Biochemist: The target is a polymerase nucleotidyl transferase domain-containing protein from Cyanophyceae, possibly just one domain of it, and the binder is a 73-residue minibinder.

Target sequence: MNINQLIQEKREEIIMIAAKHGASNLRIFGSVARGEADENSDLDLLIDYDSKKRSPWFPLRLIRELETLLGCKVDIVTEQGLKDRIKERVLQEAMRL

Starting binder: RPKRLKEKQIEALEKLGFSAEAFEDLEDMAEGGKISPEAKKDIRDLLRYLKKHIDDEDILEEFAEFLEAILAQ

Backbone model:
């Protein structure tokens, strides 16, 4: 099962786990969004969060829980946390989960 | 031996979405001596995350020094 099929199969679980940690508006970017992912690729997620609802040590524990669910490396950033040099590309390629 | 996060480190954490509670936890760990295995895992995960998401090498080096000092306690 490729990463895109896994994400679709687990989509509701991913959204539920993210909401538990105060995150919403999940978007995929990076190699998965570009159709270039391989077995060593991270799942790169761009998110919004509610500062009053985020879990302790956000986003690290959210990352850990999603890695357990999906069995692959997961990375999470906010739009504010994106590095300047990649921000335009990420926002352009981002696909709503 | 740093026991407090510097202003630039705090700004970097806030930009990445970390809460003030995380800053306070880190400073408490730096002052409190021994830390639990779970806290050590959180610190190692934090260091990995910062290495990936911070471009400023001086800020990253200061973070690594701070976090490694906590782990060495």

What does the site look like?

Structural biologist: The target presents a loop carrying R54, W57 and F58, then a helix with P59, L60, R61, I63 and R64. Nearby are the strand residues D75 to V77 and a stretch from T78 to D84. Every structure and every effect on binding here is computed rather than measured.

Biochemist: I'll write substitutions in the binder's numbering. For binding to the target, is A22→L/D42→M an upgrade or a downgrade?

Structural biologist: A predicted upgrade. A22, in the binder's second helix, has no steady contact, whereas leucine reaches target W57. In the third helix, binder D42 touches W57 and forms salt bridges with target R61 and R64. Methionine gives up those bridges and packs against W57, L60 and R64. Covering the exposed tryptophan and leucine probably outweighs the lost charge pairing, though neither substitution gets sole credit. This variant becomes the parent sequence, on which the next substitutions are made.

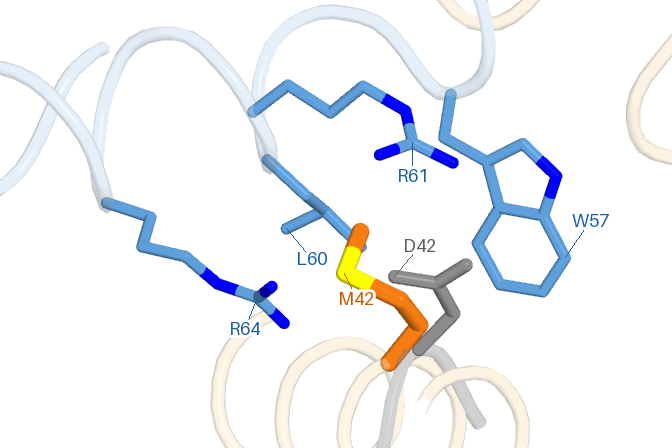
D42→M beside target W57, L60, R61 and R64, with the old side chain gray, the new one orange and target residues blue. These views use one predicted model apiece and draw its polar contacts as dashes; only those that persist from model to model count as bonds in the text.

Biochemist: Would E38→D hurt how this binder sticks to the target?

Structural biologist: No, likely no real effect. In the third helix, the glutamate pairs with target R61, and the shorter aspartate pairs with R64 instead. One salt bridge seems as good as the other, and the parent sequence stays.

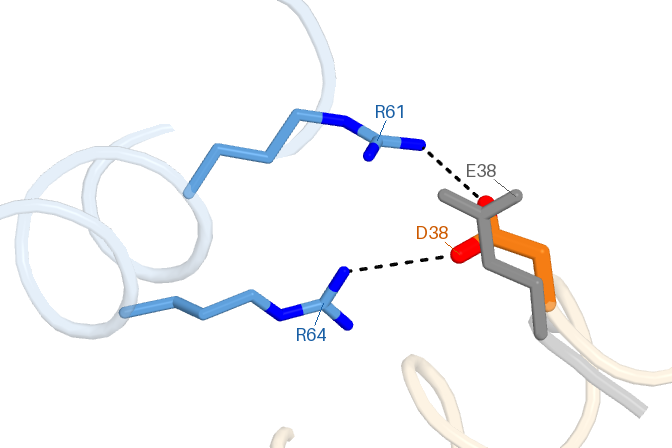
E38→D with target R61 and R64.

Biochemist: Does binding get worse or better with G17→R/F18→H/D25→N/K52→M?

Structural biologist: Much worse, by prediction. In the parent sequence, the loop residues G17 and F18 hydrogen-bond through their backbones to target R54, and the phenyl ring lies against F58, P59 and L60. Binder D25 hydrogen-bonds to W57, and K52 forms salt bridges with the target's D42 and D75. The variant has no reliable docked structure, so I can't trace individual contacts. A more polar ring and the lost positive charge are both plausible causes. It is discarded.

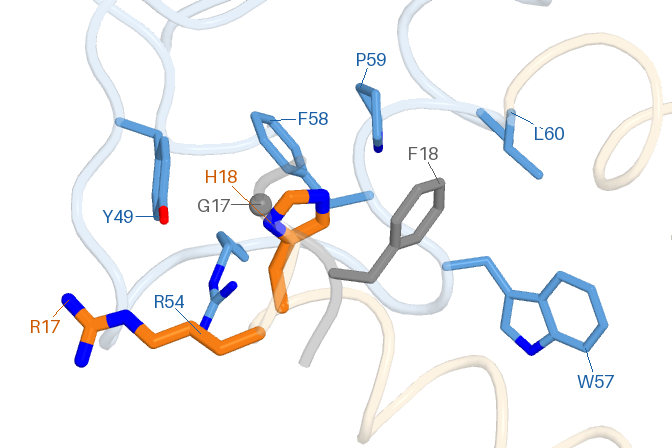
F18→H and G17→R, laid onto the parent sequence's pose, near target R54, F58, P59 and L60.

Biochemist: How does L46→I/Y49→L alter the way the binder recognises the target?

Structural biologist: Predicted recognition worsens sharply. Both positions are in the third helix, and isoleucine still touches target L60, as L46 does. Binder Y49, however, rests against P59, L60 and I63 and hydrogen-bonds to the backbone of I76, while leucine keeps only I63. Losing both ring and hydroxyl is the likelier cause, although the branched isoleucine may contribute. New contacts elsewhere don't compensate, and we keep the parent sequence.

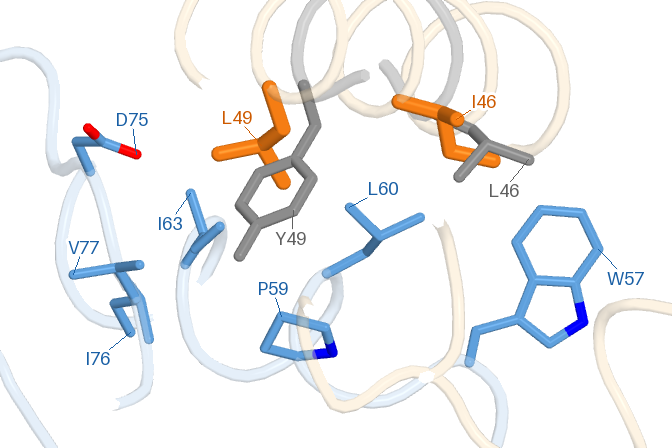
Y49→L and L46→I with target P59, L60, I63 and I76.

Biochemist: Is E21→L/K41→Y an upgrade or a downgrade?

Structural biologist: Neither; the prediction is a sideways move. Binder E21 only grazes target P56, and leucine makes no steady contact. K41 lies against target R64, positive beside positive, and tyrosine keeps that packing without the repulsion. But binder D25, M29 and I43 lose touch with W57, which may cancel any benefit. Neither substitution is kept.

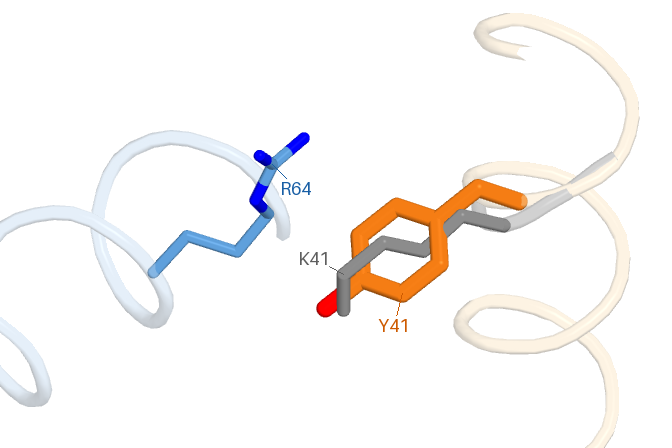
K41→Y beside target R64.

Biochemist: Would E24→N weaken binding?

Structural biologist: It isn't expected to matter. Neither side chain at this second-helix position steadily touches the target, so removing the charge costs no contact. E24 stays.

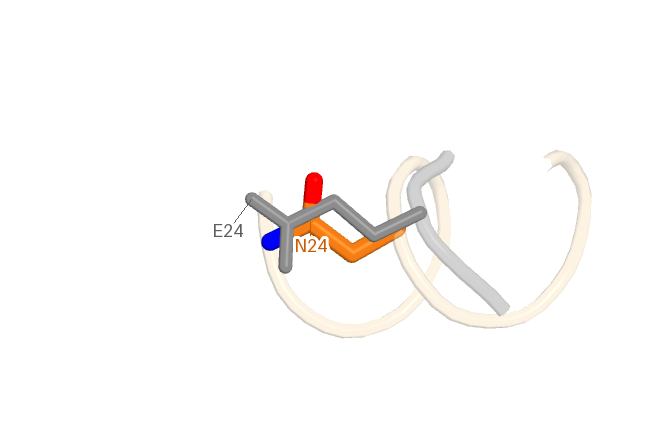
E24→N, with no target residue close enough to draw.

Biochemist: Worse or better with D25→F/K41→R?

Structural biologist: Most likely neither. Phenylalanine trades the aspartate's hydrogen bond to target W57 for packing on P56, and arginine, like lysine, leaves a positive charge against target R64. Binder L22 also reaches P56, but F18 loses its backbone bond to R54. The gains and losses seem to balance, so the parent sequence stands.

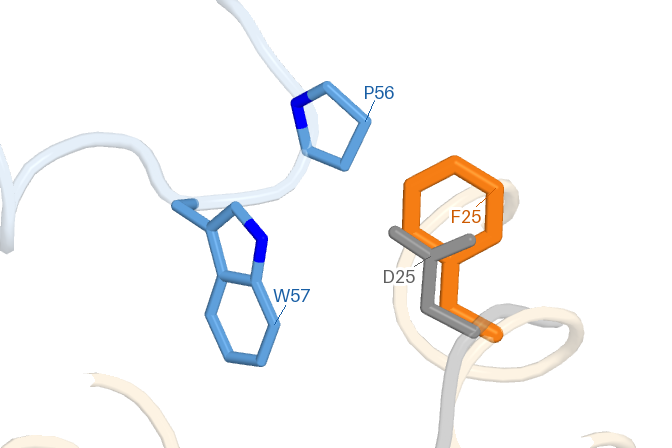
D25→F with target P56 and W57.

Biochemist: What does F18→Y do to recognition?

Structural biologist: It is predicted to worsen greatly. Tyrosine keeps the backbone bond to target R54 and the packing on F58, P59 and L60, and even adds W57, so the contacts don't explain the drop. My inference is that this snug, nonpolar spot accommodates the extra hydroxyl poorly, since burying a polar group without a partner is costly. F18 stays.

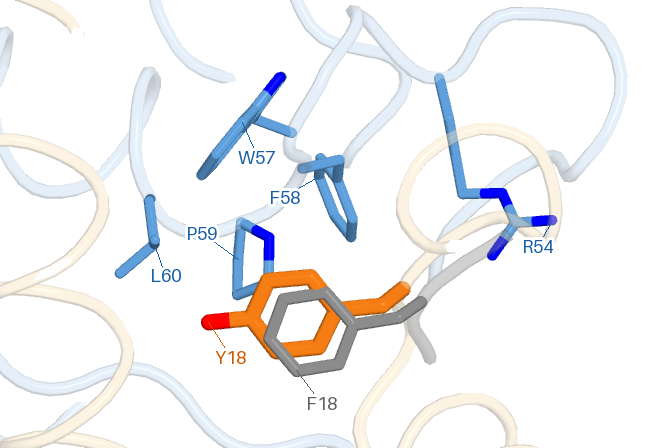
F18→Y among target R54, W57, F58, P59 and L60.

Biochemist: Is L46→Y an upgrade or a downgrade?

Structural biologist: A large downgrade in predicted binding. Leucine packs against target L60. Tyrosine touches both L60 and W57, while binder D25 loses its hydrogen bond to W57. The bigger ring may disturb the fit around the tryptophan, so touching more of the target needn't mean fitting it better. The leucine is retained.

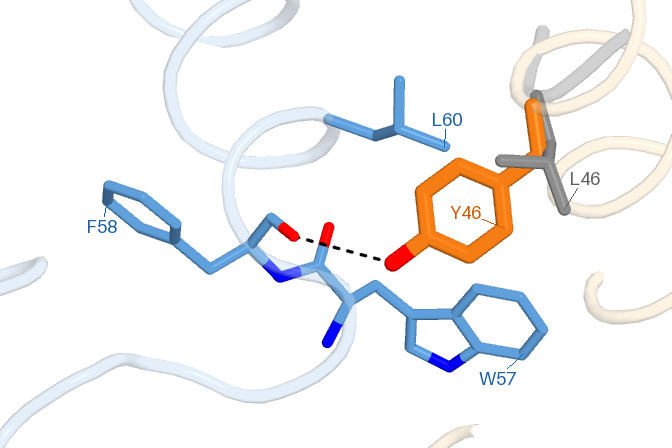
L46→Y with target W57, F58 and L60.

Biochemist: Would K15→N/I43→K/D45→A/L46→Y hurt binding?

Structural biologist: Yes, it's predicted to hurt badly. Binder K15, in the first helix, packs on target Q80 and shares a backbone hydrogen bond with G81, but asparagine only brushes them. Lysine at 43 loses most of the isoleucine's contact with W57, and alanine at 45 swaps a salt bridge to R64 for packing on L60. Y46 now hydrogen-bonds to the backbone of target F58, without rescuing the variant. Since L46→Y is very damaging alone, I can't judge the others. None is kept.

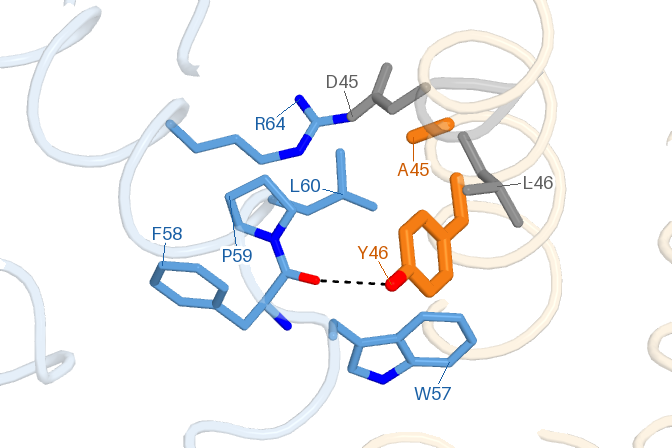
L46→Y and D45→A with target W57, F58, L60 and R64.

Biochemist: Does binding get worse or better with F18→S/M42→Y?

Structural biologist: Far worse, most likely. Serine keeps the backbone bond to target R54 and adds a hydrogen bond to the backbone of P56, but abandons the packing on F58, P59 and L60. Tyrosine at 42 contacts W57, R61 and R64, hydrogen-bonding to the last, and loses the methionine's contact with L60. Both substitutions withdraw from L60, and I suspect polar bonds can't replace that nonpolar cover. The parent sequence remains.

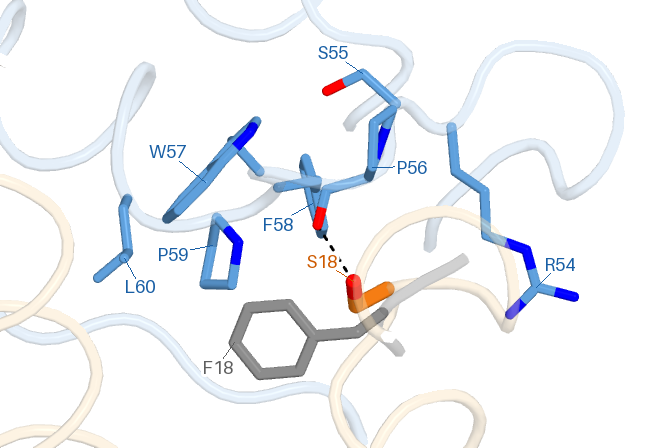
F18→S with target R54, P56, F58, P59 and L60.

Biochemist: How does L16→F/E38→D/I43→T/D55→E alter recognition?

Structural biologist: Predicted recognition improves. Phenylalanine at 16 lies on target G81, as leucine does, and aspartate at 38 keeps the salt bridge to R61. Threonine at 43 largely lets go of W57. Glutamate at 55, in a loop, still packs on K83 but lacks the aspartate's salt bridges to K83 and R85. Elsewhere, binder K15 gains a backbone bond to T78 and M42 reaches R61. A flat ring may sit well over glycine, but these mixed changes don't clearly explain the gain. All four go into the new parent sequence.

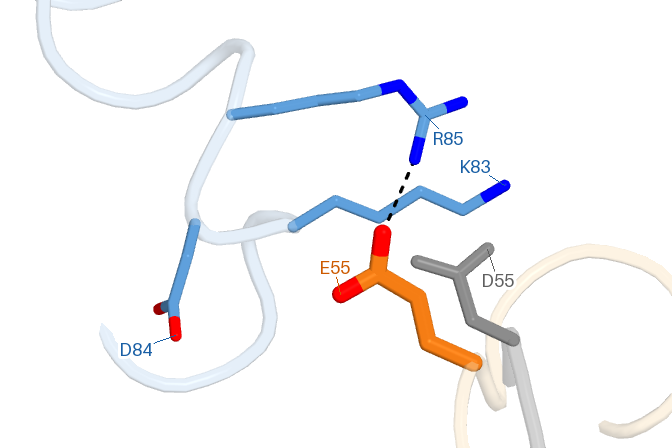
D55→E with target K83, D84 and R85.

Biochemist: Is Q9→M an upgrade or a downgrade?

Structural biologist: An upgrade, as modelled. Neither residue at this first-helix position steadily touches the target, and binder M29 actually loses its packing on W57, so the contacts offer no explanation. Methionine favors helices and might steady the binder itself, but that is conjecture. M9 joins the parent sequence.

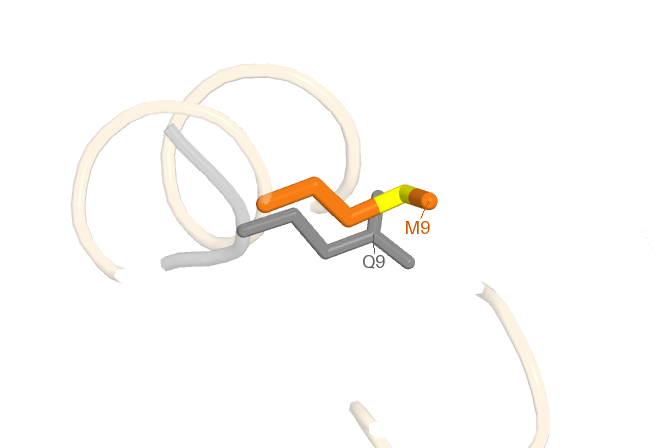
Q9→M, with no target residue within drawing distance.

Biochemist: Would E27→V hurt how it sticks?

Structural biologist: No, the prediction hardly moves. Neither glutamate nor valine at this second-helix position holds a contact with the target. Binder M29 returns to W57 with no evident benefit, suggesting that contact is marginal. E27 stays.

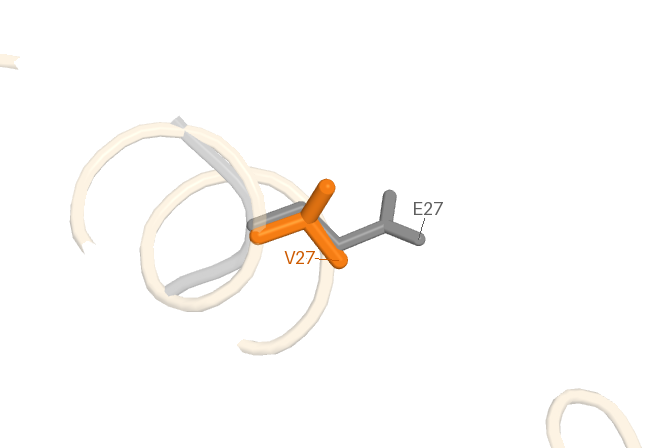
E27→V, with no target residue near enough to show.

Biochemist: Worse or better with L22→A/D38→E/M42→D/E55→D?

Structural biologist: Worse, most likely. These all restore starting residues. Alanine at 22 loses target W57, and glutamate at 38 only skims R61 where aspartate forms a salt bridge. Binder D42 still touches W57 but replaces packing on R61 and R64 with salt bridges, and D55 regains its bridges to K83 and R85. The added charge pairs don't make up the loss, which again suggests that nonpolar packing around W57 is worth more. The parent sequence is unchanged.

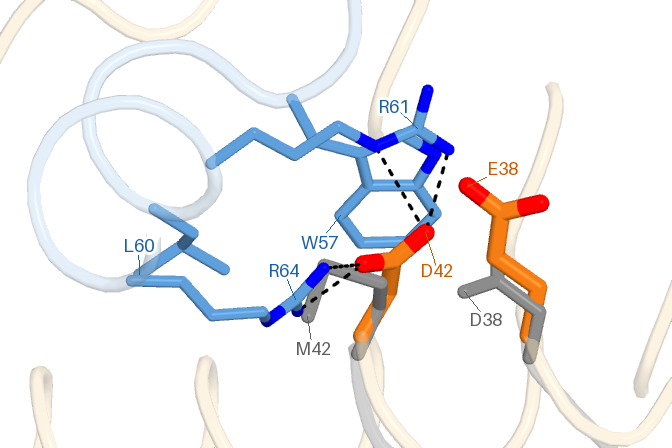
M42→D and D38→E with target W57, L60, R61 and R64.

Biochemist: How does E14→L/L22→K/D38→E/A39→R change recognition?

Structural biologist: It is expected to worsen. Binder E14 only grazes the target's Y49, while leucine bonds to it through the backbone. Lysine at 22 still lies on W57, E38 keeps the bridge to R61, and position 39 hardly touches W57 either way. Binder M42 shifts from R61 and R64 toward L60. Added positive charge may suit the tryptophan and its neighboring arginines poorly, though no single substitution can be blamed. The variant is dropped.

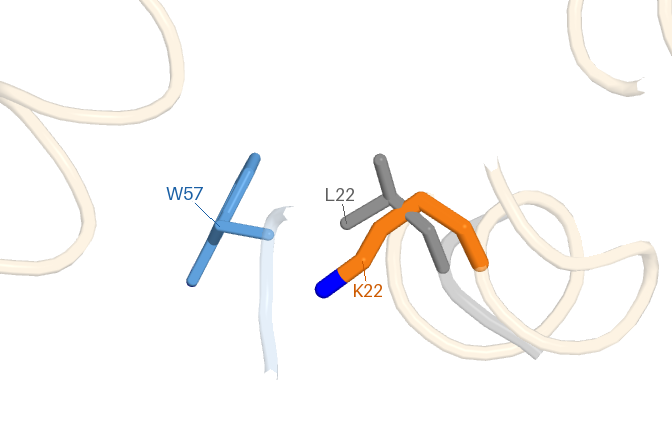
L22→K beside target W57.

Biochemist: Is E14→R/K15→R/H53→Q/E55→I an upgrade or a downgrade?

Structural biologist: A predicted downgrade. Position 14 stays at the fringe. Arginine at 15 keeps the lysine's contacts with target T78 and Q80 and adds hydrogen bonds to the backbones of Q80 and G81. Glutamine preserves the histidine's bond to D75, and isoleucine packs on K83 as glutamate does. The contacts don't account for the decline, though removing acids near target K83 and R85 might. The parent sequence stays.

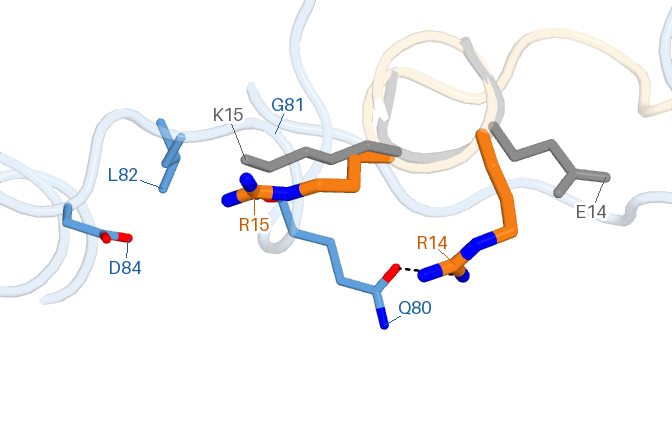
K15→R and E14→R near target Q80, G81, L82 and D84.

Biochemist: Would F16→M/F18→K/L46→A/Y49→R hurt binding?

Structural biologist: Yes, severely, according to the prediction. In the parent sequence, F16 covers target G81, F18 covers F58, P59 and L60, L46 packs on W57 and L60, and Y49 meets L60, I63 and the I76 backbone. The variant has no trustworthy pose, so its contacts are unknown. Putting charges at 18 and 49 while shrinking 46 probably dismantles the nonpolar center of the interface. It isn't kept.

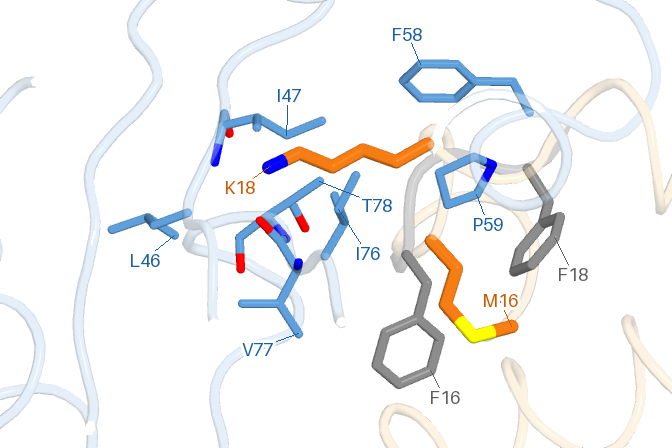
F18→K and F16→M, laid onto the parent sequence's pose, near target F58, P59, I76, V77 and T78.

Biochemist: Which design comes out best overall?

Structural biologist: The one carrying Q9→M/L16→F/A22→L/E38→D/D42→M/I43→T/D55→E. Its predicted binding is far better than that of the starting binder, and its interface is modelled with confidence.

Final binder: RPKRLKEKMIEALEKFGFSAELFEDLEDMAEGGKISPDAKKMTRDLLRYLKKHIEDEDILEEFAEFLEAILAQ

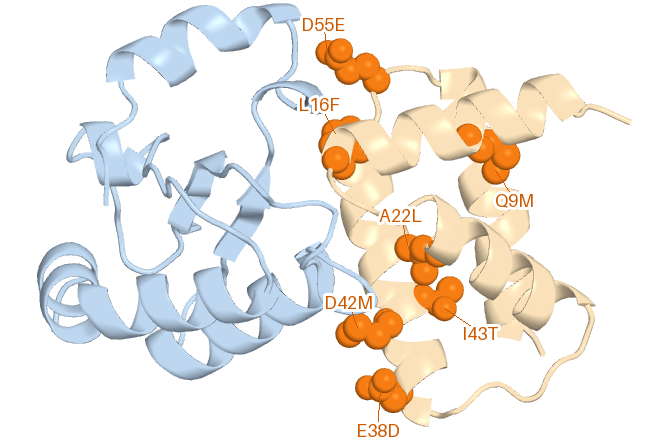
The whole final complex, with the target pale blue, the binder pale orange and side chains that differ from the start as orange spheres.

Biochemist: So what does this target want from a binder?

Structural biologist: The predictions favor close nonpolar packing over the target's W57 to L60 and I63. That means phenylalanine at binder position 18, leucine at 46 and tyrosine at 49, which also bonds to the target's I76 backbone. Every variant altering those positions fares far worse, though only F18→Y and L46→Y appear alone. Flexible nonpolar side chains such as L22 and M42 are favored around W57, alongside L26.

At the rim, the best model has acids at binder 38 and 45 facing target R61 and R64, and K52 and H53 meeting target D75. Binder residues 15 to 18 lie along target T78, Q80, G81 and R54. Positions 21, 24, 25, 27 and 41 tolerate the substitutions tried, and methionine is favored at 9 for reasons the interface doesn't reveal.

The predictions argue against polar groups at 18, extra bulk at 46, giving up the tyrosine at 49, and trading nonpolar cover of W57 and L60 for more salt bridges or hydrogen bonds.